The target is a DUF1858 domain-containing protein from Desulfobacter, and the sequence used here may represent a single domain of it. The site is a largely helical surface bordered by loops, where hydrophobic side chains lie among small polar ones. The binder is a 119-residue nanobody, numbered sequentially along its chain. All structures are modeled, and every effect on binding is a prediction drawn from them rather than a measurement.

Target sequence: MTDKSENSSSTGAIEPGMTVLDIVSTYSATQEVFKRWDDKAGECICCNALFEPLETVSEKYNLDLSALVQELKKAADNCRNRINP

Starting nanobody: QVQLQESGGGLVQAGGSLRLSCAASGTIVSLLLMGWYRQAPGKQREWVAGILDNGMELYADFVKGRFTISRDNAKNTVFLQMNSLKPEDTAVYYCNRLTSRTPRGLDPWGKGTQVTVSS

Co-folded model of the target and the binder:
């Protein structure tokens, strides 16, 4: 009975299960966060892990998932725009 | 219900260039996350490049620096400029919405456009 509005009524929170693509396509400002983290990853995250969940990204590149999520949330809050009809 | 038609493929020598086009029709083209995928014989379809609704360009690591994706919203068309082509770029190229690295048959795919790079 629960209506799923993942791309619909989700509150715009960033969750570790979301893919890089989900995040950057929903919150454009998050692109800059991933660019800054490329140095820590040693390669372009959006180029090599676009379709991977953040959890997988953090494991692959030995990144601090909590710090990454916090920076993404901050960027998403600044964006305020979602892809909506 | 977006209709996508790929064109611009052909035969080209290694080092050459091709420009692929993807004509889109439908009611929500401006909200699409668009990408190019390719499928070589015996391999799964793989992501090549993407363009987000805000214009951000994304590229698979293997094509970085050689290909450029772009979009002309007035023409509802997405392009892939392919330079410095290599024989390993030989594949059928498809456009579609960005959904996954190797999309399944959940969405209909067009016929694609054949790119053949001779050595």
């Amino acid at each position: 009975m629960t209506d799923k509005s993942e791309n619909s009524s989700s509150t715009g929170a960033i969750e570790p299960g979301m893919t890089v693509l989900d995040i950057v396509s929903t919150y454009s400002a998050t692109q800059e966060v991933f660019k800054r983290w490329d140095d820590k990853a040693g390669e372009c995250i959006c180029c090599n892990a676009l379709f991977e969940p953040l959890e997988t990204v953090s494991e692959k590149y030995n990144l601090d998932l909590s710090a990454l999520v916090q920076e993404l949330k901050k960027a998403a809050d600044n964006c305020r725009n979602r892809i909506n009809p | 219900q977006v209709q996508l038609q790929e064109s611009g493929g052909g035969l080209v020598q290694a080092g050459g260039s091709l420009r692929l086009s993807c004509a889109a029709s439908g009611t929500i083209v401006s909200l699409l996350l668009m990408g190019w995928y390719r499928q070589a014989p015996g391999k799964q379809r793989e992501w090549v490049a993407g363009i987000l609704d805000n214009g951000m360009e994304l590229y698979a690591d293997f094509v970085k620096g050689r290909f450029t994706i772009s979009r002309d919203n007035a023409k509802n068309t997405v392009f892939l400029q392919m330079n410095s082509l290599k024989p390993e770029d030989t594949a059928v190229y498809y456009c579609n919405r960005l959904t996954s690295r190797t999309p399944r048959g959940l969405d209909p795919w067009g016929k694609g456009t054949q790119v053949t790079v001779s050595s």

Initially, the nanobody's CDR2 lies against target Val24, Ser28, Gln31 and Leu50, CDR1 meets target Ser25, and CDR3 meets target Leu21. Framework Trp47 rests on target Leu50 and Phe51, and framework Asp61 on target Asn48. Each trial makes one mutation in the template, the best design so far, and is judged against it.

The first trial changes Asp53 to Ala in CDR2, where the aspartate only grazes target Ser25. Calculations indicate that this favors complex formation. The alanine makes no steady contact, but binder Leu33 gains packing on target Leu21. Removing a charge with no evident partner may let the surfaces settle together. Ala53 enters the template.

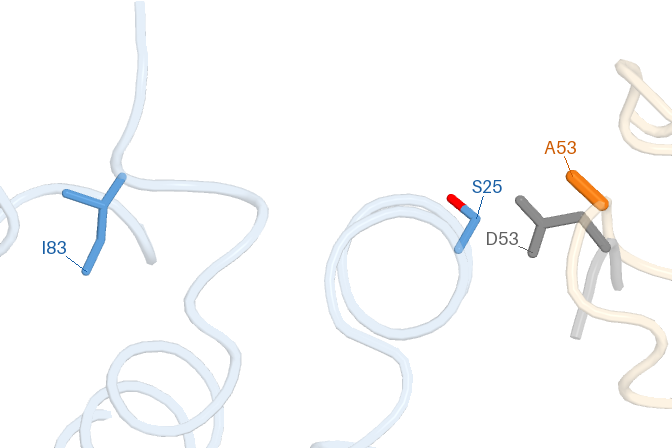
Asp53 to Ala near target Ser25 and Ile83, with the old side chain gray, the new one orange and target residues blue. Here and below, any dashes link polar atoms that lie close in one sampled model; the text counts only contacts that most of the models share.

Consider next Met56 to Leu, at a CDR2 position that packs against target Val24 and Gln31. It is predicted to hurt binding. Leucine meets target Cys47 instead, and although binder Asn54 gains a hydrogen bond to target Gln31, binder Leu52 leaves target Ser25 and binder Asp61 leaves target Asn48. The branched side chain probably cannot follow methionine's path, and Met56 stays.

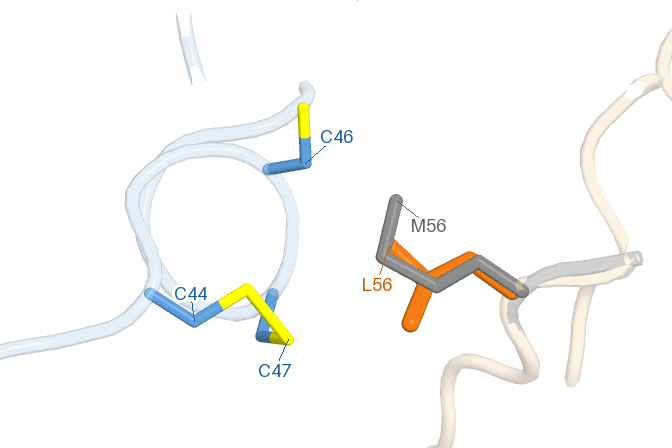
Met56 to Leu near target Cys44, Cys46 and Cys47, with the old binder laid onto the new pose.

Leu52, also in CDR2, rests on target Val24 and Ser25. For Leu52 to Glu, the model gives greatly impaired binding. Glutamate keeps only the serine contact, while binder Leu33 and Leu98 lose target Ser25 and Leu21, respectively. A carboxylate is likely a poor substitute for leucine against valine.

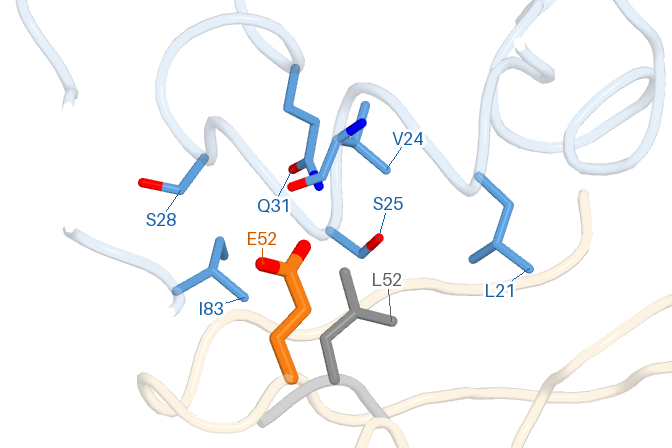
Leu52 to Glu with target Leu21, Val24, Ser25, Ser28, Gln31 and Ile83.

In CDR3, Leu98 packs on target Leu21 and Phe51. Calculations indicate that Leu98 to Trp strongly disfavors complex formation. No reliable pose emerges, so the new contacts are unknown, but the indole may be too large for this hydrophobic patch.

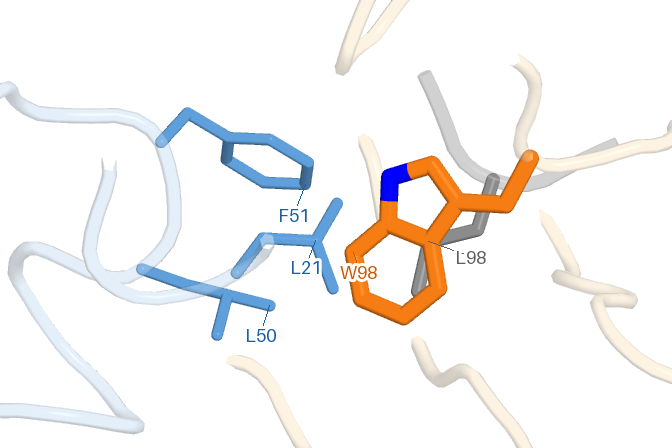
Leu98 to Trp near target Leu21, Leu50 and Phe51, with the variant laid onto the earlier pose.

Leu33 to Asn alters a CDR1 residue lying against target Leu21 and Ser25. It is predicted to help binding greatly. Asparagine only brushes those residues, but binder Asn54 now forms a hydrogen bond to the backbone of target Val24. The benefit may therefore be indirect, through a better seating of CDR2. Asn33 joins Ala53 in the template.

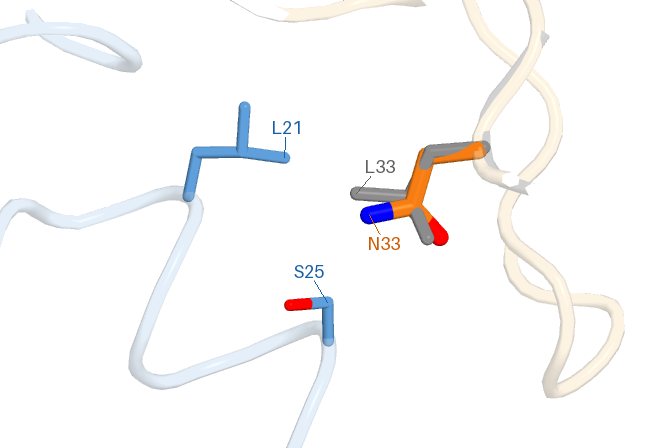
Leu33 to Asn beside target Leu21 and Ser25.

For Asn33 to Ile, which replaces that light contact with target Leu21 and Ser25, the model gives much weaker binding. Isoleucine packs on target Ser25, but the hydrogen bond from binder Asn54 to target Val24 disappears. Closer packing here apparently does not compensate for that loss.

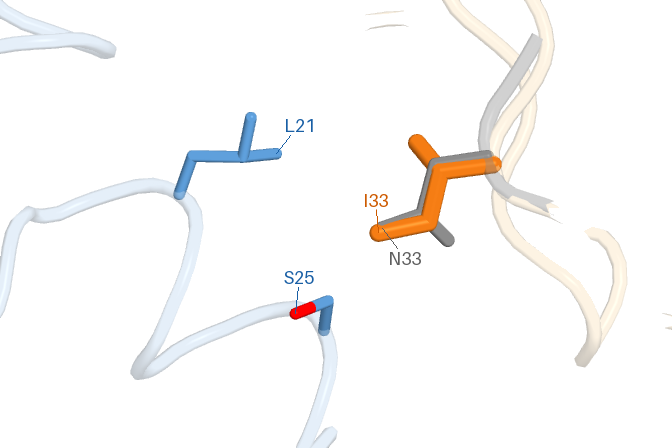
Asn33 to Ile beside target Leu21 and Ser25.

Tyr59 in CDR2 has only a glancing contact with target Cys47. Calculations indicate that Tyr59 to Val disfavors complex formation. Valine remains equally peripheral, while binder Lys64 gains packing on target Cys47 and binder Asn54 replaces Met56 against target Ser28. These shifts do not clearly explain the loss.

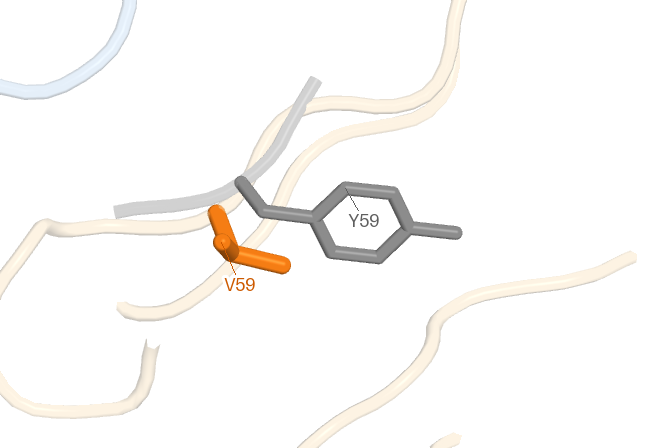
Tyr59 to Val, with no target residue close enough to be drawn.

Consider Leu52 to Tyr, again at the position covering target Val24 and Ser25. It is predicted to hurt binding severely, and the complex cannot be modeled with confidence. Taken with the glutamate result, this suggests that the position needs a nonpolar side chain of moderate size.

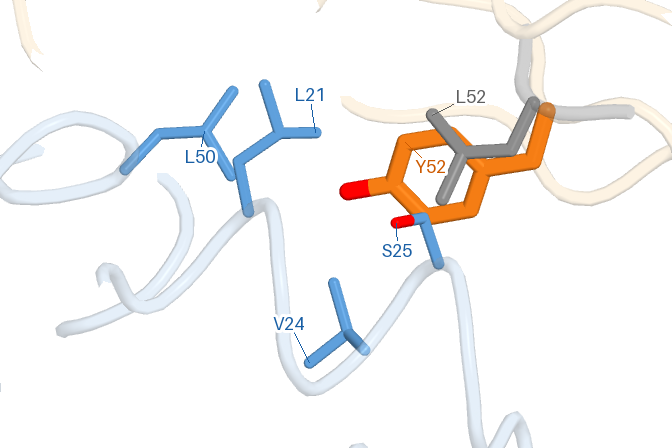
Leu52 to Tyr with target Leu21, Val24, Ser25 and Leu50.

Ser100 in CDR3 scarcely reaches target Phe51. For Ser100 to Arg, the model gives essentially unaltered binding. Arginine makes the same slight contact, and its charge seems to find no steady partner. The template keeps serine.

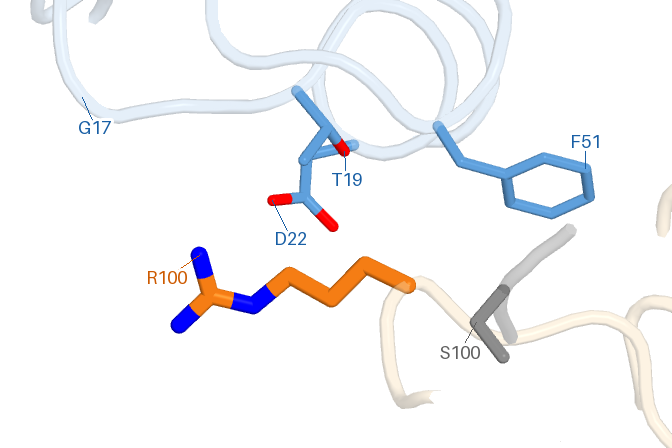
Ser100 to Arg near target Gly17, Thr19, Asp22 and Phe51, with the old binder laid onto the new pose.

Ser100 to Thr adds a methyl group at this same marginal contact with target Phe51. Calculations indicate that it is roughly neutral toward complex formation. Threonine likewise just grazes the ring, so the methyl probably buries little surface.

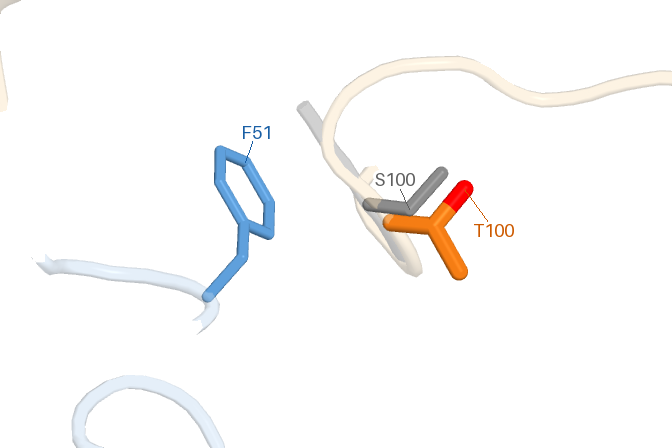
Ser100 to Thr beside target Phe51.

Leu58 to Phe enlarges a CDR2 residue that packs on target Leu50. It is predicted to hurt binding, even though the ring keeps that contact and also reaches target Val24, Gln31 and Cys46. A wider set of contacts need not mean a better fit, and the ring may crowd its surroundings.

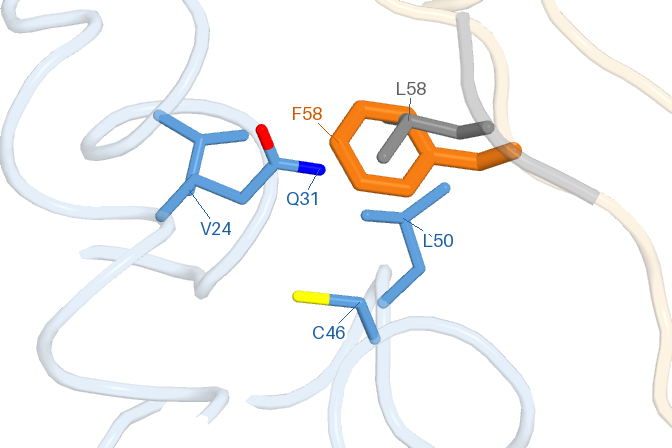
Leu58 to Phe with target Val24, Gln31, Cys46 and Leu50.

Asn33 to Thr revisits the residue brushing target Leu21 and Ser25. The model gives greatly impaired binding. Threonine touches them just as lightly, yet target Val24 loses both its hydrogen bond with binder Asn54 and its packing with binder Met56. Polarity alone is thus insufficient. Since leucine, isoleucine and threonine all fall short, asparagine's particular shape and amide group probably matter.

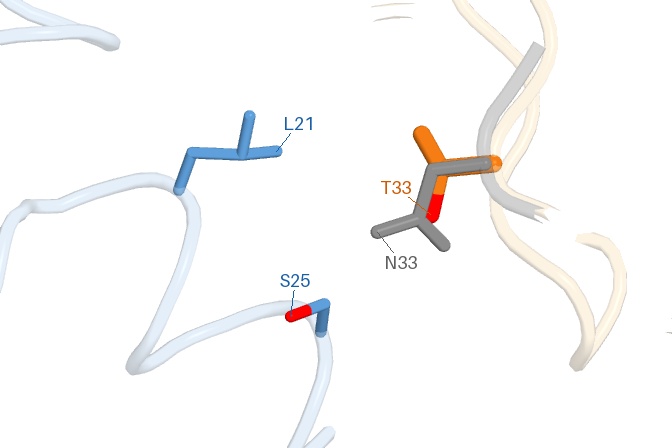
Asn33 to Thr beside target Leu21 and Ser25.

Leu98 to Arg places a charge where leucine meets target Leu21 and Phe51. Calculations indicate that it strongly disfavors complex formation. No dependable pose is found, plausibly because a long, charged side chain is ill suited to these nonpolar partners.

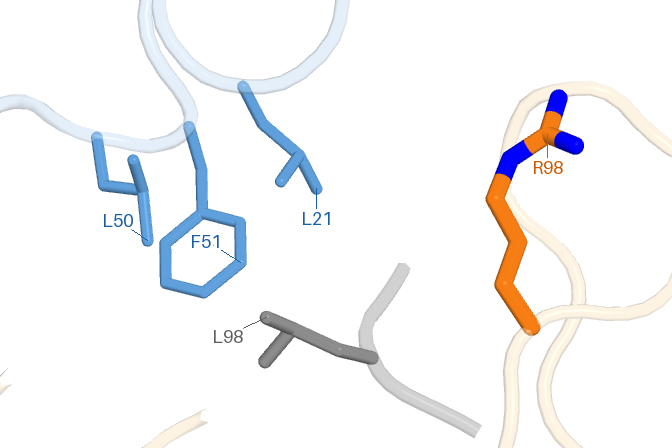
Leu98 to Arg near target Leu21, Leu50 and Phe51, with the variant laid onto the earlier pose.

Consider Met56 to Phe, where methionine now spans target Val24, Ser28 and Gln31. It is predicted to weaken binding. The ring retains only the glutamine contact. As with leucine, hydrophobicity seems not to be enough without methionine's flexible, unbranched reach.

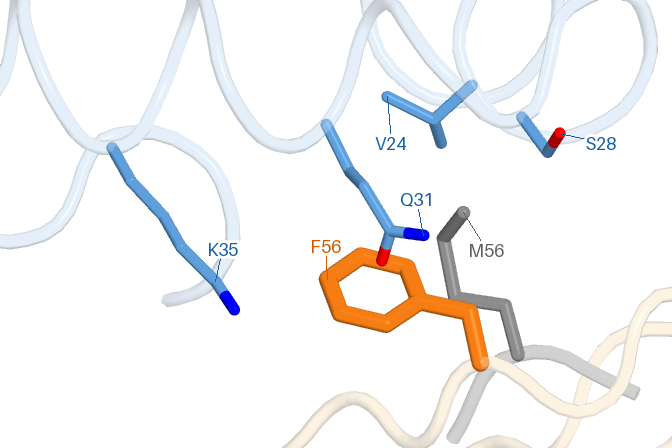
Met56 to Phe with target Val24, Ser28, Gln31 and Lys35.

For Ser100 to Met, at the faint contact with target Phe51, the model gives little change in binding. Methionine packs no more closely than serine. In this template the position appears too peripheral for side-chain chemistry to count.

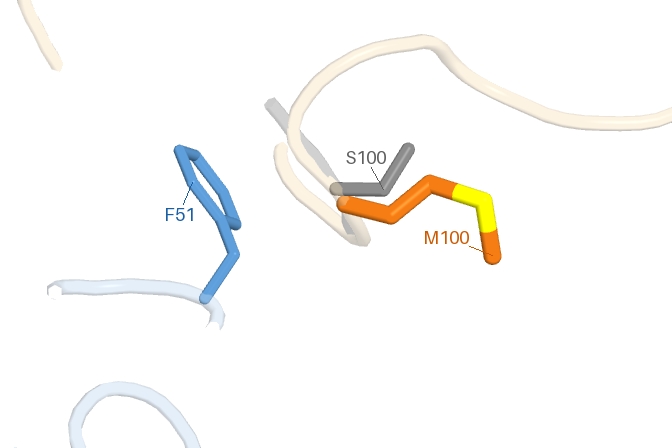
Ser100 to Met beside target Phe51, with the old binder laid onto the new pose.

Leu98 to Asp sets a short, acidic side chain in place of the packing on target Leu21 and Phe51. Calculations indicate that it strongly disfavors complex formation. Aspartate hardly reaches either residue, and binder Arg101 also loses its hold on target Phe51. All the substitutions here are consistent with a need for both leucine's size and its hydrophobicity.

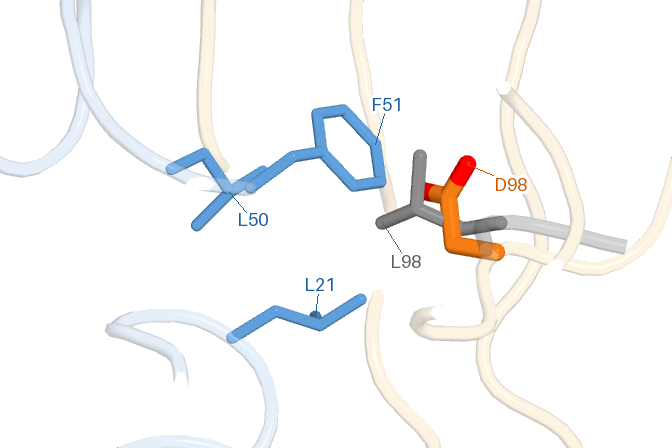
Leu98 to Asp with target Leu21, Leu50 and Phe51.

Leu58 to Trp puts a fused ring system at the contact with target Leu50. It is predicted to hurt binding greatly. Tryptophan leaves that residue for target Gln31 and Cys46, and binder Arg101 parts from target Phe51. The penalty grows from phenylalanine to tryptophan, which suggests limited room.

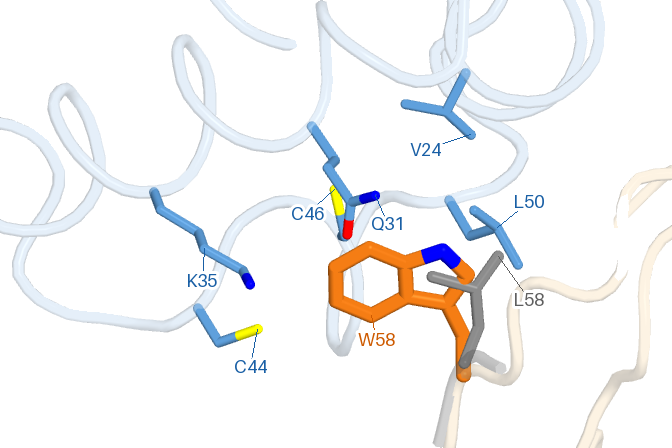
Leu58 to Trp with target Val24, Gln31, Lys35, Cys44, Cys46 and Leu50.

Thr102 in CDR3 has no steady contact with the target. For Thr102 to Gly, the model gives improved binding. Glycine only skims target Phe51, and binder Arg101 loses its packing there, but binder Ser100 now packs on target Thr19 and forms hydrogen bonds to target Thr19 and Asp22. Glycine's backbone freedom probably lets the loop bring the serine into reach. Gly102 is retained.

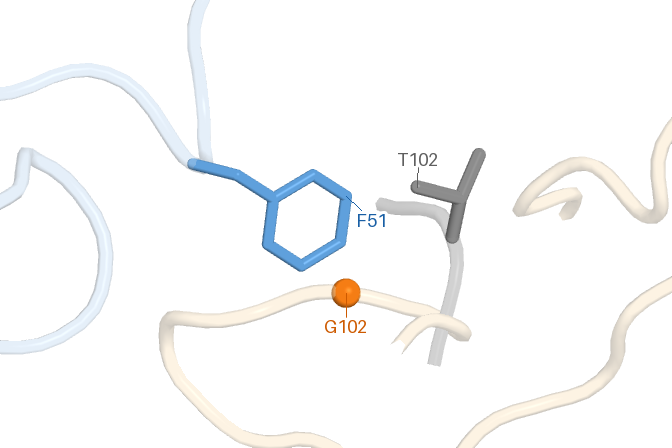
Thr102 to Gly near target Phe51, with the old binder laid onto the new pose.

The best design overall thus combines Leu33 to Asn, Asp53 to Ala and Thr102 to Gly. It is predicted to bind far better than the starting nanobody, and its interface is modeled with confidence.

Final nanobody: QVQLQESGGGLVQAGGSLRLSCAASGTIVSLLNMGWYRQAPGKQREWVAGILANGMELYADFVKGRFTISRDNAKNTVFLQMNSLKPEDTAVYYCNRLTSRGPRGLDPWGKGTQVTVSS

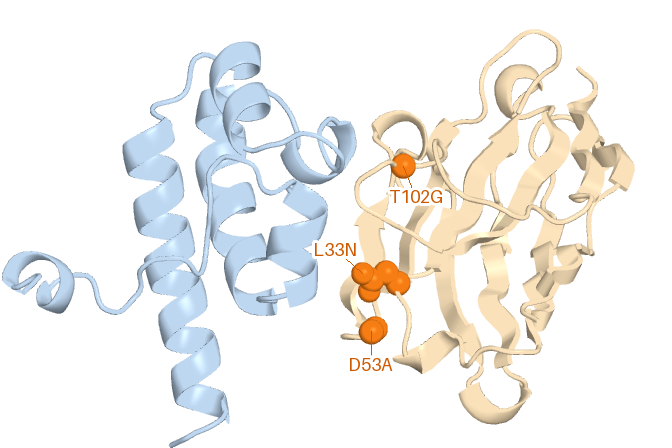
The whole final complex, with the target pale blue, the binder pale orange and side chains that differ from the start as orange spheres.

For this target, the predictions favor an interface carried by closely fitted aliphatic side chains: binder Leu52 on target Val24 and Ser25, binder Leu58 on target Leu50, binder Leu98 on target Leu21 and Phe51, and flexible binder Met56 across target Val24, Ser28 and Gln31. Framework Trp47 and Asp61 keep their starting contacts, although neither is tested by mutation.

Around this core, the predictions favor residues that touch little themselves but appear to position their neighbors: alanine at binder position 53, asparagine at 33, which accompanies the hydrogen bond from binder Asn54 to the backbone of target Val24, and glycine at 102, which accompanies those from binder Ser100 to target Thr19 and Asp22. Position 100 tolerates substitution while Thr102 is present, but that tolerance may not survive once the serine is engaged. The models argue against aromatic rings at binder positions 52, 56, 58 and 98, charges at 52 and 98, leucine at 56, valine in place of Tyr59, and leucine, isoleucine or threonine at 33.